The target is large ribosomal subunit protein uL23.

Target sequence: MEIIIKPVLTEKMTALTDKQRKVAFIVAKEANKIEIKKAVEAMYGVNVLAVNTQRYQGTAKSRYTKAGVISGRTNSFKKAIVTLAEGDSIDFFSNI

Starting minibinder: SSKLIYAYNLILYVYEFLEFAKENDLEEEVKKKAYKFLAKAYGLLEELKEEYEKEEEEEEVERIFEFLEEVIEEFFDFAFKLLREIRRRKAAQ

Folding the sequences together gives this model.
């Protein structure tokens, strides 16, 4: 099971990274905090001090097509905010 | 402004991915897709710069910025799916 799906890099989260050593990820919905901590530490070689998770419902979306309006909702997801030890940082594209 | 700096930093992530793709001899289609994301991001950055020069249209600046965030989100979805595939192949060796 892939636990770490992708980073969240909104303007708000980028500020948290710069100020507080916090990095956000979209994670598997069934993953718990212990699994997320281990996955991040193993993947990036960092020490994770804390994990906070939130479940998001998704955002309603509409788009226009020639057949009419299609309404729906974006996928629900789980967001994890990990707090790194001092001196640690994450390089998303380092040597794999 | 902070939004311009943020937009530029996101573009740098795409460049870092391109360097990674070159270093690992990834398929040409992967690099072409990354170049498409780069072109979209630069286009939106230029639009954002033009809106800041106009003094108004705070709503337009926010709309362009949200679209930029969507493009970068799509980029990271693509990039991380590829990274997971590469990791799986290496683990199987």
């Amino acid at each position: 099971m892939e636990i770490i799906i992708k980073p969240v890099l909104t303007e708000k989260m980028t500020a948290l990274t710069d100020k507080q050593r916090k990095v956000a990820f979209i994670v598997a919905k069934e993953a718990n905090k212990i699994e997320i901590k281990k996955a991040v530490e193993a993947m990036y070689g960092v020490n994770v001090l804390a994990v906070n998770t939130q479940r998001y419902q998704g955002t309603a979306k509409s788009r226009y097509t020639k057949a009419g309006v299609i309404s729906g909702r974006t996928n629900s997801f789980k967001k994890a905010i990990v707090t790194l030890a001092e001196g640690d940082s994450i390089d998303f594209f380092s040597n794999i | 402004s902070s939004k311009l700096i943020y937009a530029y930093n996101l573009i740098l992530y795409v460049y870092e991915f391109l360097e990674f793709a070159k270093e690992n001899d990834l398929e040409e289609e992967v690099k072409k897709k990354a170049y498409k994301f780069l072109a979209k991001a630069y286009g939106l950055l230029e639009e954002l710069k033009e809106e800041y020069e106009k003094e108004e249209e705070e709503e337009e600046v926010e709309r362009i910025f949200e679209f930029l965030e969507e493009v970068i989100e799509e980029f990271f979805d693509f990039a991380f799916k590829l990274l997971r595939e590469i990791r799986r192949r290496k683990a199987a060796q």

All structures and outcomes here come from computer predictions, not from measurements.

## Mutant 1: A79→E

The binder's A79, on helix 3, rests against the target's F93. Predicted binding deteriorates after A79→E, so the starting design remains the incumbent. The mutant has no reliable bound arrangement, probably because a charged carboxylate is costly to bury against an aromatic ring.

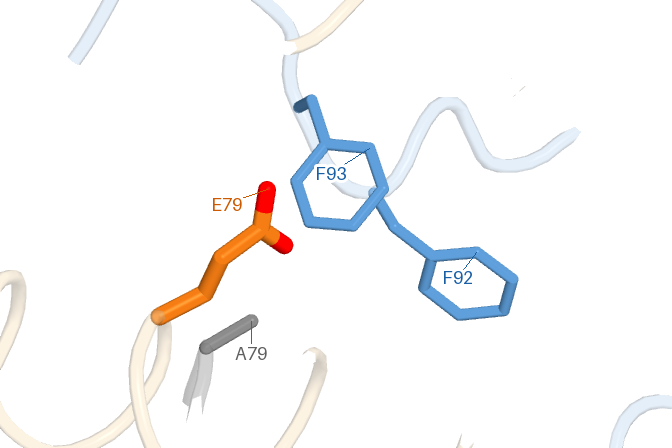
A79→E laid onto the earlier design's pose near target F92 and F93, with the old side chain gray, the new one orange and target residues blue. In every panel, a dashed line is a polar contact in that particular model; only those that persist from model to model count as bonds in the text.

## Mutant 2: E16→L

On binder helix 1, E16 sits near another negative charge, the target's D91. With E16→L in place, predicted binding falls, and the edit is dropped. The complex becomes uncertain. Removing a like-charge pairing would normally help, so the contacts don't explain this one.

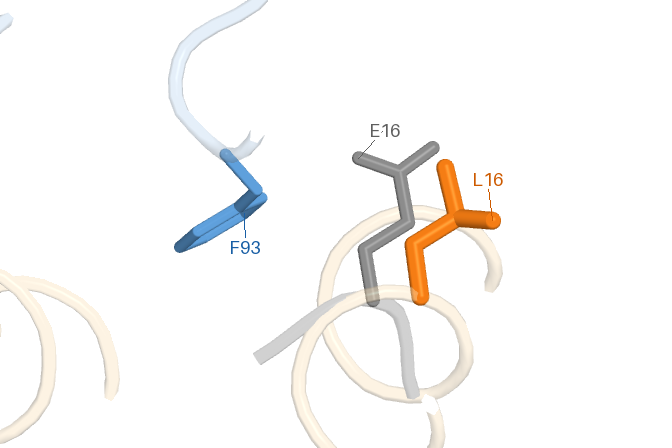
E16→L beside target F93.

## Mutant 3: F76→M and A79→V

Both edits are on helix 3, where F76 covers target P7, L9 and F93, and A79 meets that same F93. In a word, the prediction for the pair is better, and this mutant becomes the incumbent.

M76 and V79 keep those partners. Binder E16 now touches target F93 and is no longer close to D91, while binder S2 loses its hydrogen bond to target E11 and binder Y6 stops packing against target L9. A flexible methionine and a bulkier valine may fit the hydrophobic patch more snugly, but I can't credit either alone.

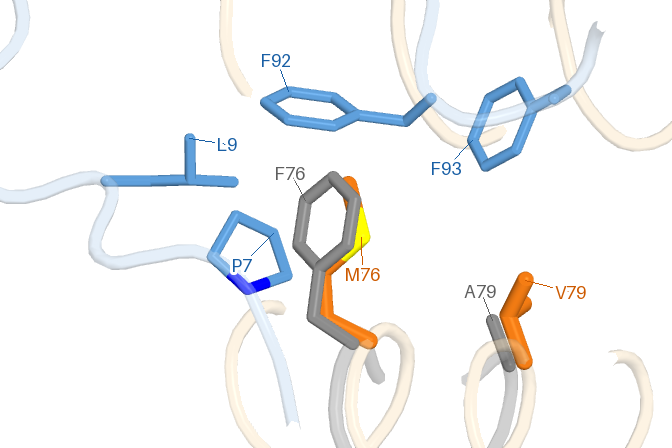
F76→M and A79→V with target P7, L9, F92 and F93.

## Mutant 4: F80→L and R84→K

Further along helix 3, F80 lies against target I5, K6, P7 and F92, while R84 touches target E2 and hydrogen-bonds to the backbone of target I5. Checked in silico, the pair looks like a major downgrade and is discarded. No dependable pose emerges. Leucine offers less surface than phenylalanine and lysine fewer hydrogen-bonding options than arginine, so either could be responsible.

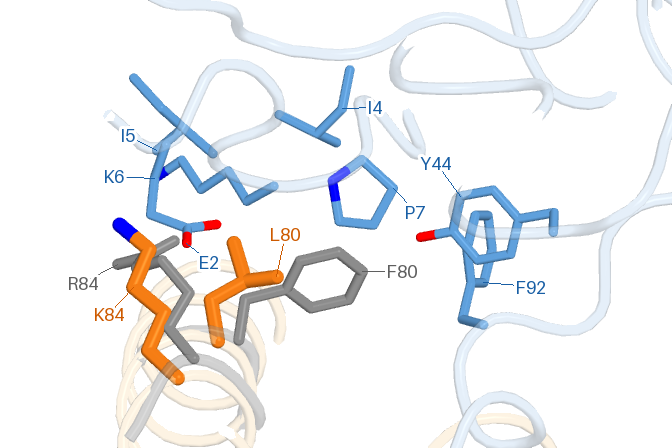
F80→L and R84→K overlaid on the earlier pose, with target E2, I4, I5, K6, P7, Y44 and F92.

## Mutant 5: N9→R

The binder's N9, on helix 1, has no consistent contact with the target. Modelled binding improves after N9→R, and the edit joins the incumbent. R9 forms a salt bridge with target D18. The likely gain is that a long, positive side chain reaches an acid that the short, neutral asparagine leaves unused.

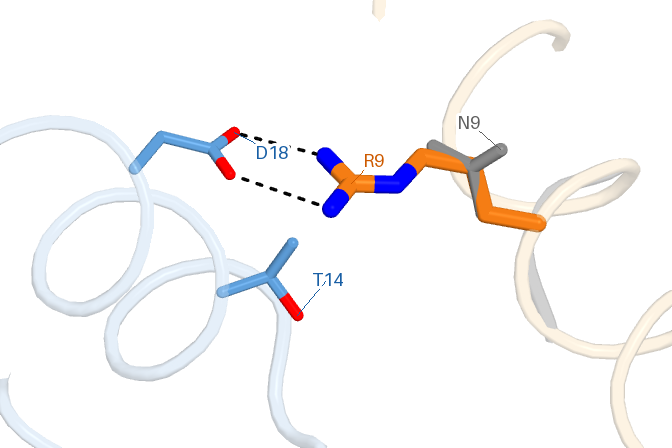
N9→R with target T14 and D18.

## Mutant 6: Y6→F

Y6 on helix 1 hydrogen-bonds to the target backbone at L9 and E11 and leans on target T10, E11 and T14. With Y6→F in place, expected binding falls sharply, and the incumbent stays. The binder can't be placed with confidence. Phenylalanine lacks only the hydroxyl, which suggests that those backbone hydrogen bonds help anchor the helix.

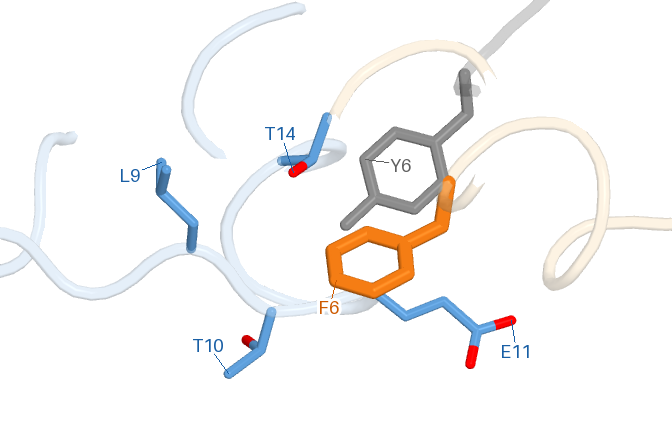
Y6→F with target L9, T10, E11 and T14.

## Mutant 7: R87→I

R87, late in helix 3, touches target M43 and hydrogen-bonds to the backbone of target N95. If I had to sum up the prediction for R87→I, it'd be much worse, so arginine stays. I87 trades both contacts for one with target I96, and binder N24 loses its own contact with I96. A short, branched hydrophobe apparently can't replace arginine's reach and hydrogen bonding.

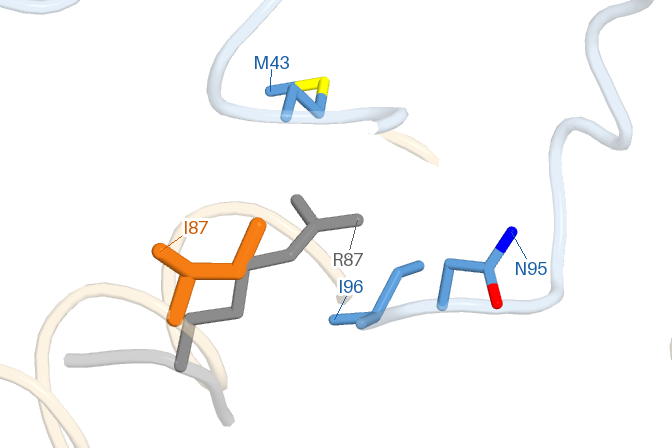
R87→I with target M43, N95 and I96.

## Mutant 8: E16→Q

In the incumbent, E16 lies against target F93. Checked in silico, E16→Q looks like a big downgrade and isn't kept. There is no trustworthy pose to inspect. Glutamine is about the same size but neutral, so, taken with the leucine result, the charge may matter, though no salt bridge accounts for it.

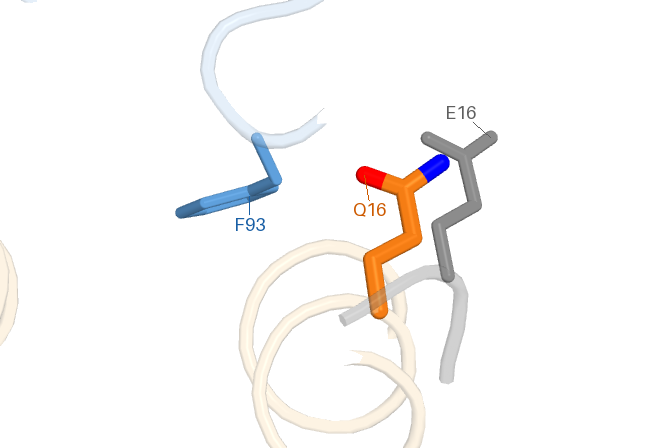
E16→Q next to target F93.

## Mutant 9: Y6→F and F20→M

Binder Y6 bonds to the backbone of target L9 and E11, and F20, further along helix 1, contacts target F93 and I96. Predicted binding deteriorates badly after the two edits, and neither is carried forward. The binding mode is unresolved. Y6→F alone does similar damage, so this says little about methionine at position 20.

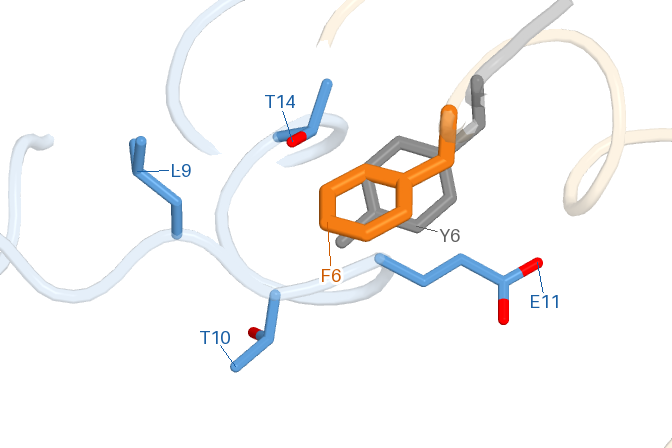
The Y6→F edit of this pair, with target L9, T10, E11 and T14.

## Mutant 10: F75→I and F80→L

On helix 3, F75 only grazes target F93, whereas F80 spans target I5, K6, P7 and F92. With both edits in place, computed binding falls steeply, and the incumbent holds. No convincing complex forms. F80→L is shared with mutant 4, which makes the lost ring my main suspect, although neither mutant isolates it.

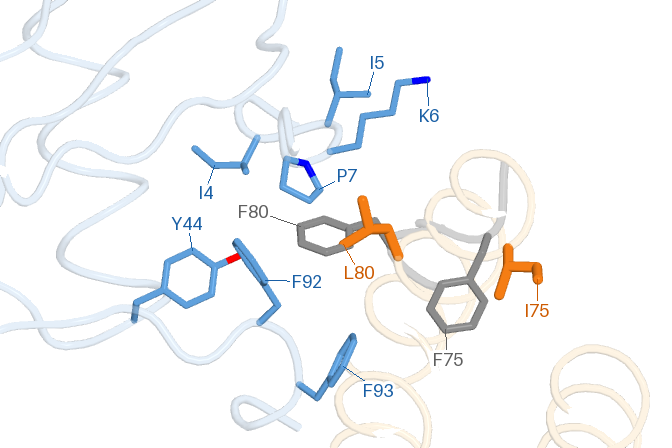
F75→I and F80→L superimposed on the earlier pose, with target I4, I5, K6, P7, Y44, F92 and F93.

## Mutant 11: K3→V and E16→D

K3, near the start of helix 1, makes a salt bridge with target E11, and binder E16 touches target F93. My short verdict on the prediction is far worse, and both edits are dropped. The binder's position is left in doubt. Valine can't make the salt bridge and aspartate may be too short to reach the ring, but their effects can't be separated.

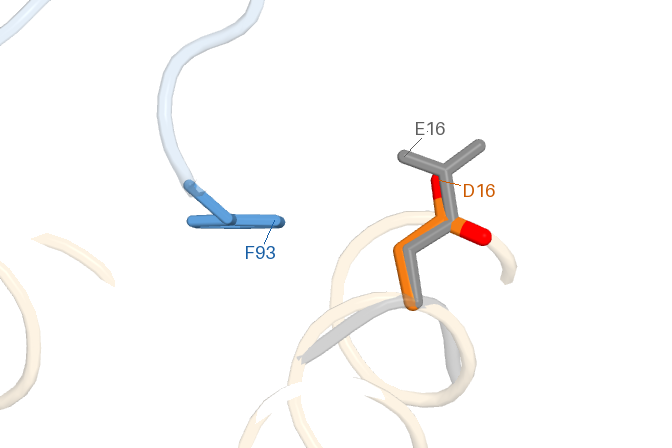
E16→D laid over the earlier pose, near target F93.

## Mutant 12: E73→D

E73 on helix 3 forms a salt bridge with target K6. Checked in silico, E73→D looks like a major upgrade, and this is the new incumbent.

D73 keeps the same bridge, and binder L83 loses contact with target I96, so the contacts alone don't explain the gain. One possibility is that aspartate, being a methylene shorter, holds the charge pair in better geometry with less flexibility to give up.

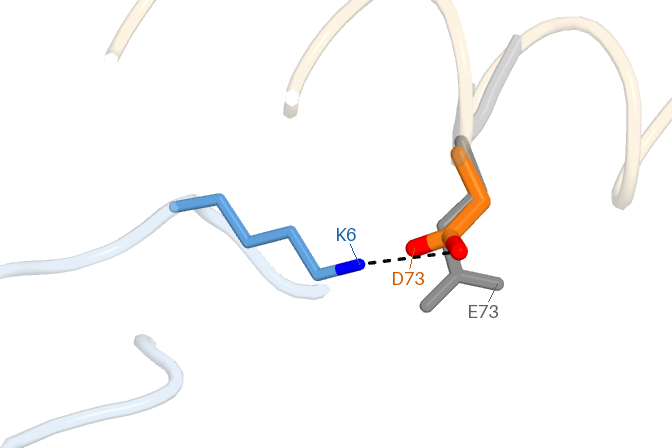
E73→D with target K6.

## Mutant 13: Y6→F and I72→A

Binder Y6 still bonds to the backbone of target L9 and E11, while I72 on helix 3 just brushes that L9. Modelled binding deteriorates severely after these edits, so the incumbent is unchanged.

F6 touches target L9 and T10 without the hydrogen bonds. Binder S2 gains a hydrogen bond to target E11, but binder E16 is again near target D91. Binder N24, M76 and R84 also lose their links to target I96, F93 and the I4 backbone, respectively. The whole binder may be shifting in its site.

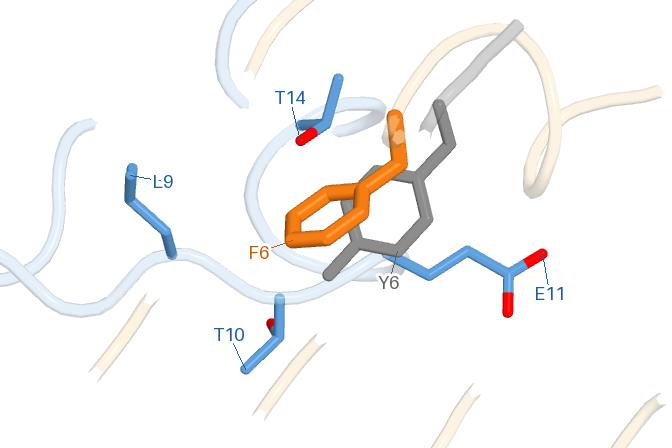
The Y6→F edit alongside target L9, T10, E11 and T14.

## Mutant 14: Y6→F and E23→K

Both positions are on helix 1, where Y6 grips the target backbone at L9 and E11 and E23 has no regular target partner. With the pair in place, predicted binding falls, and neither edit is kept.

F6 still meets target T10, E11 and T14 but makes no hydrogen bonds. Binder F65 and E69 pick up contacts with target E11, while binder R87 loses its bond to the backbone of target S94. The missing hydroxyl is again the likely cost, and whether K23 softens it isn't clear from the contacts.

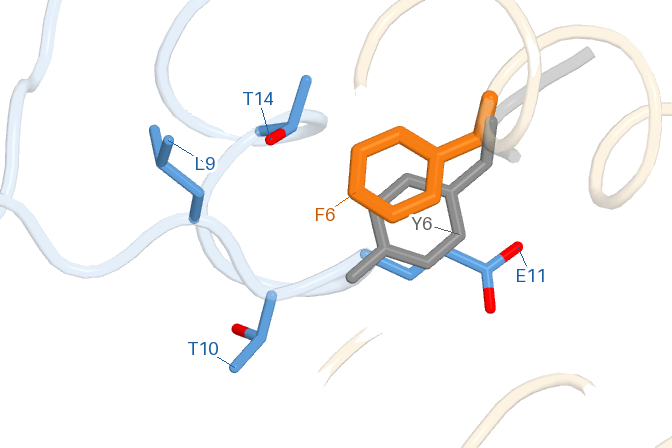
Y6→F among target L9, T10, E11 and T14.

## Mutant 15: S2→I and I72→A

These binder residues are peripheral, with S2 skimming target E11 and I72 skimming target L9. Summed up briefly, the computed result is much worse, and the incumbent stands. No well-defined pose results. Such light contacts don't explain so large a loss, though an effect on the binder's own fold is possible.

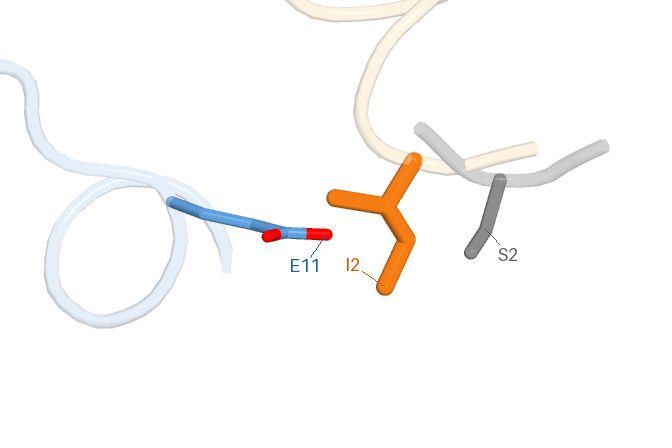
S2→I placed on the earlier pose, beside target E11.

## Mutant 16: Y6→F with D73 present

Here Y6→F is the only edit to the incumbent carrying D73, whose Y6 bonds to the backbone of target L9 and E11. Checked in silico, it looks like a large downgrade, so tyrosine stays.

F6 contacts target L9, T10, E11 and T14 but loses the hydrogen bonds. Binder F65, E69 and L83 gain contacts, while binder N24, M76 and R87 lose some. Since the ring remains well packed, this is the clearest hint that the hydroxyl matters.

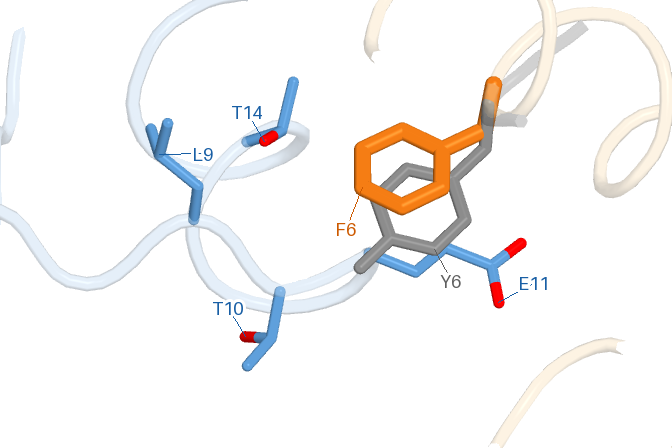
Y6→F shown with target L9, T10, E11 and T14.

## Mutant 17: K40→R

K40 sits on binder helix 2 and makes no lasting target contact. Predicted binding remains comparable after K40→R, and the incumbent keeps lysine. R40 doesn't engage the target either, which fits a harmless swap of positive residues away from the interface.

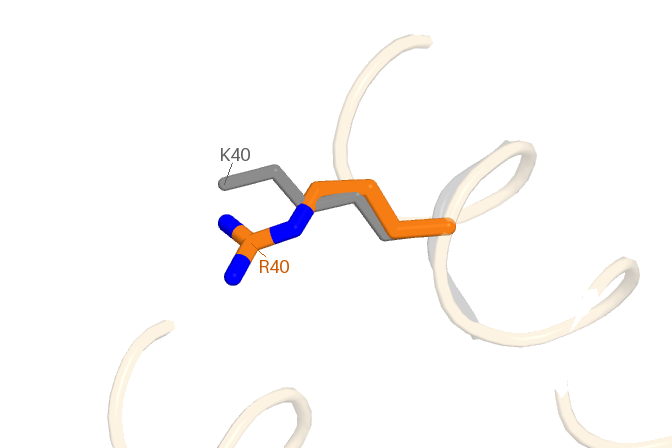
K40→R, with no target residue near enough to draw.

## Mutant 18: I5→V

The binder's I5 is on helix 1 but has no stable partner on the target. With I5→V in place, expected binding stays level, and the edit isn't adopted. V5 is equally uninvolved, so the lost carbon probably contributes little to the interface.

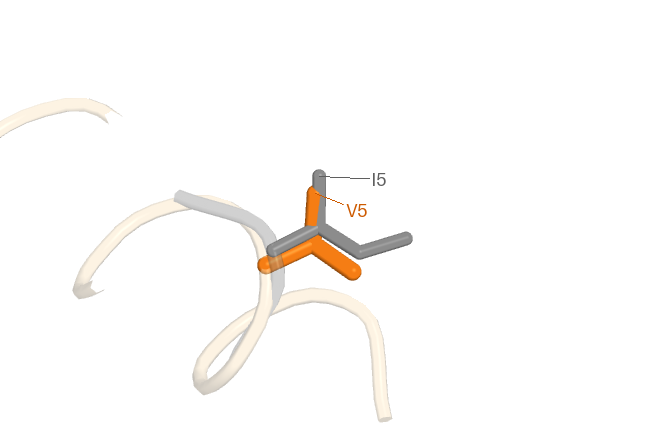
I5→V, with no target residue within drawing range.

## Mutant 19: F17→P

F17, within helix 1, presses against target F93. If I had to sum up the prediction for F17→P, it'd be far worse, and the edit is discarded. The mutant finds no credible bound position. Proline removes the aromatic contact and lacks the backbone NH that a helix needs, so both packing and fold probably suffer.

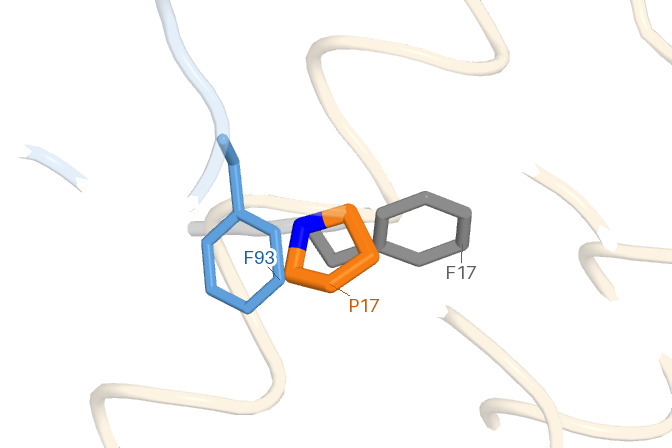
F17→P near target F93.

## What this target wants

The best design overall is mutant 12, which carries N9→R, E73→D, F76→M and A79→V. It is predicted to bind far better than the start, with a confidently modelled interface.

Final sequence: SSKLIYAYRLILYVYEFLEFAKENDLEEEVKKKAYKFLAKAYGLLEELKEEYEKEEEEEEVERIFEFLEEVIDEFMDFVFKLLREIRRRKAAQ

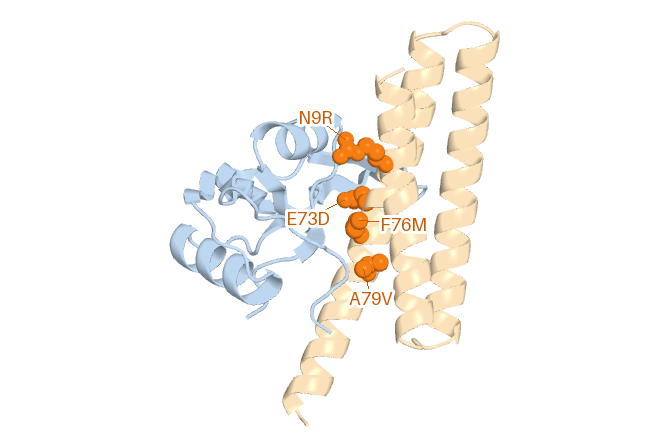
The whole final complex, with the target pale blue, the binder pale orange and side chains that differ from the start as orange spheres.

The predictions favor a hydrophobic face on binder helices 1 and 3 that covers target P7, L9, F92, F93 and I96. The binder supplies aromatic rings at Y13, F17, F20 and F80, with M76 and V79 favored as a pair. Binder E16 also borders target F93, and every mutant replacing it fares worse, for unclear reasons.

Around that patch, the predictions favor complementary charges and hydrogen bonds to the target backbone. Binder K3 pairs with target E11, binder R9 with target D18, and binder D73 with target K6, where aspartate is strongly preferred to glutamate. Binder Y6 holds the target backbone at L9 and E11, binder R84 at I4 and I5, and binder R87 at S94 and N95.

On the binder, the predictions argue against removing the Y6 hydroxyl or placing glutamate at 79, isoleucine at 87 or proline at 17. Shrinking F80 also looks risky, although that evidence, like that for K3 and R84, comes only from paired edits. The conservative swaps at binder positions 5 and 40, which don't contact the target, leave predicted binding about the same.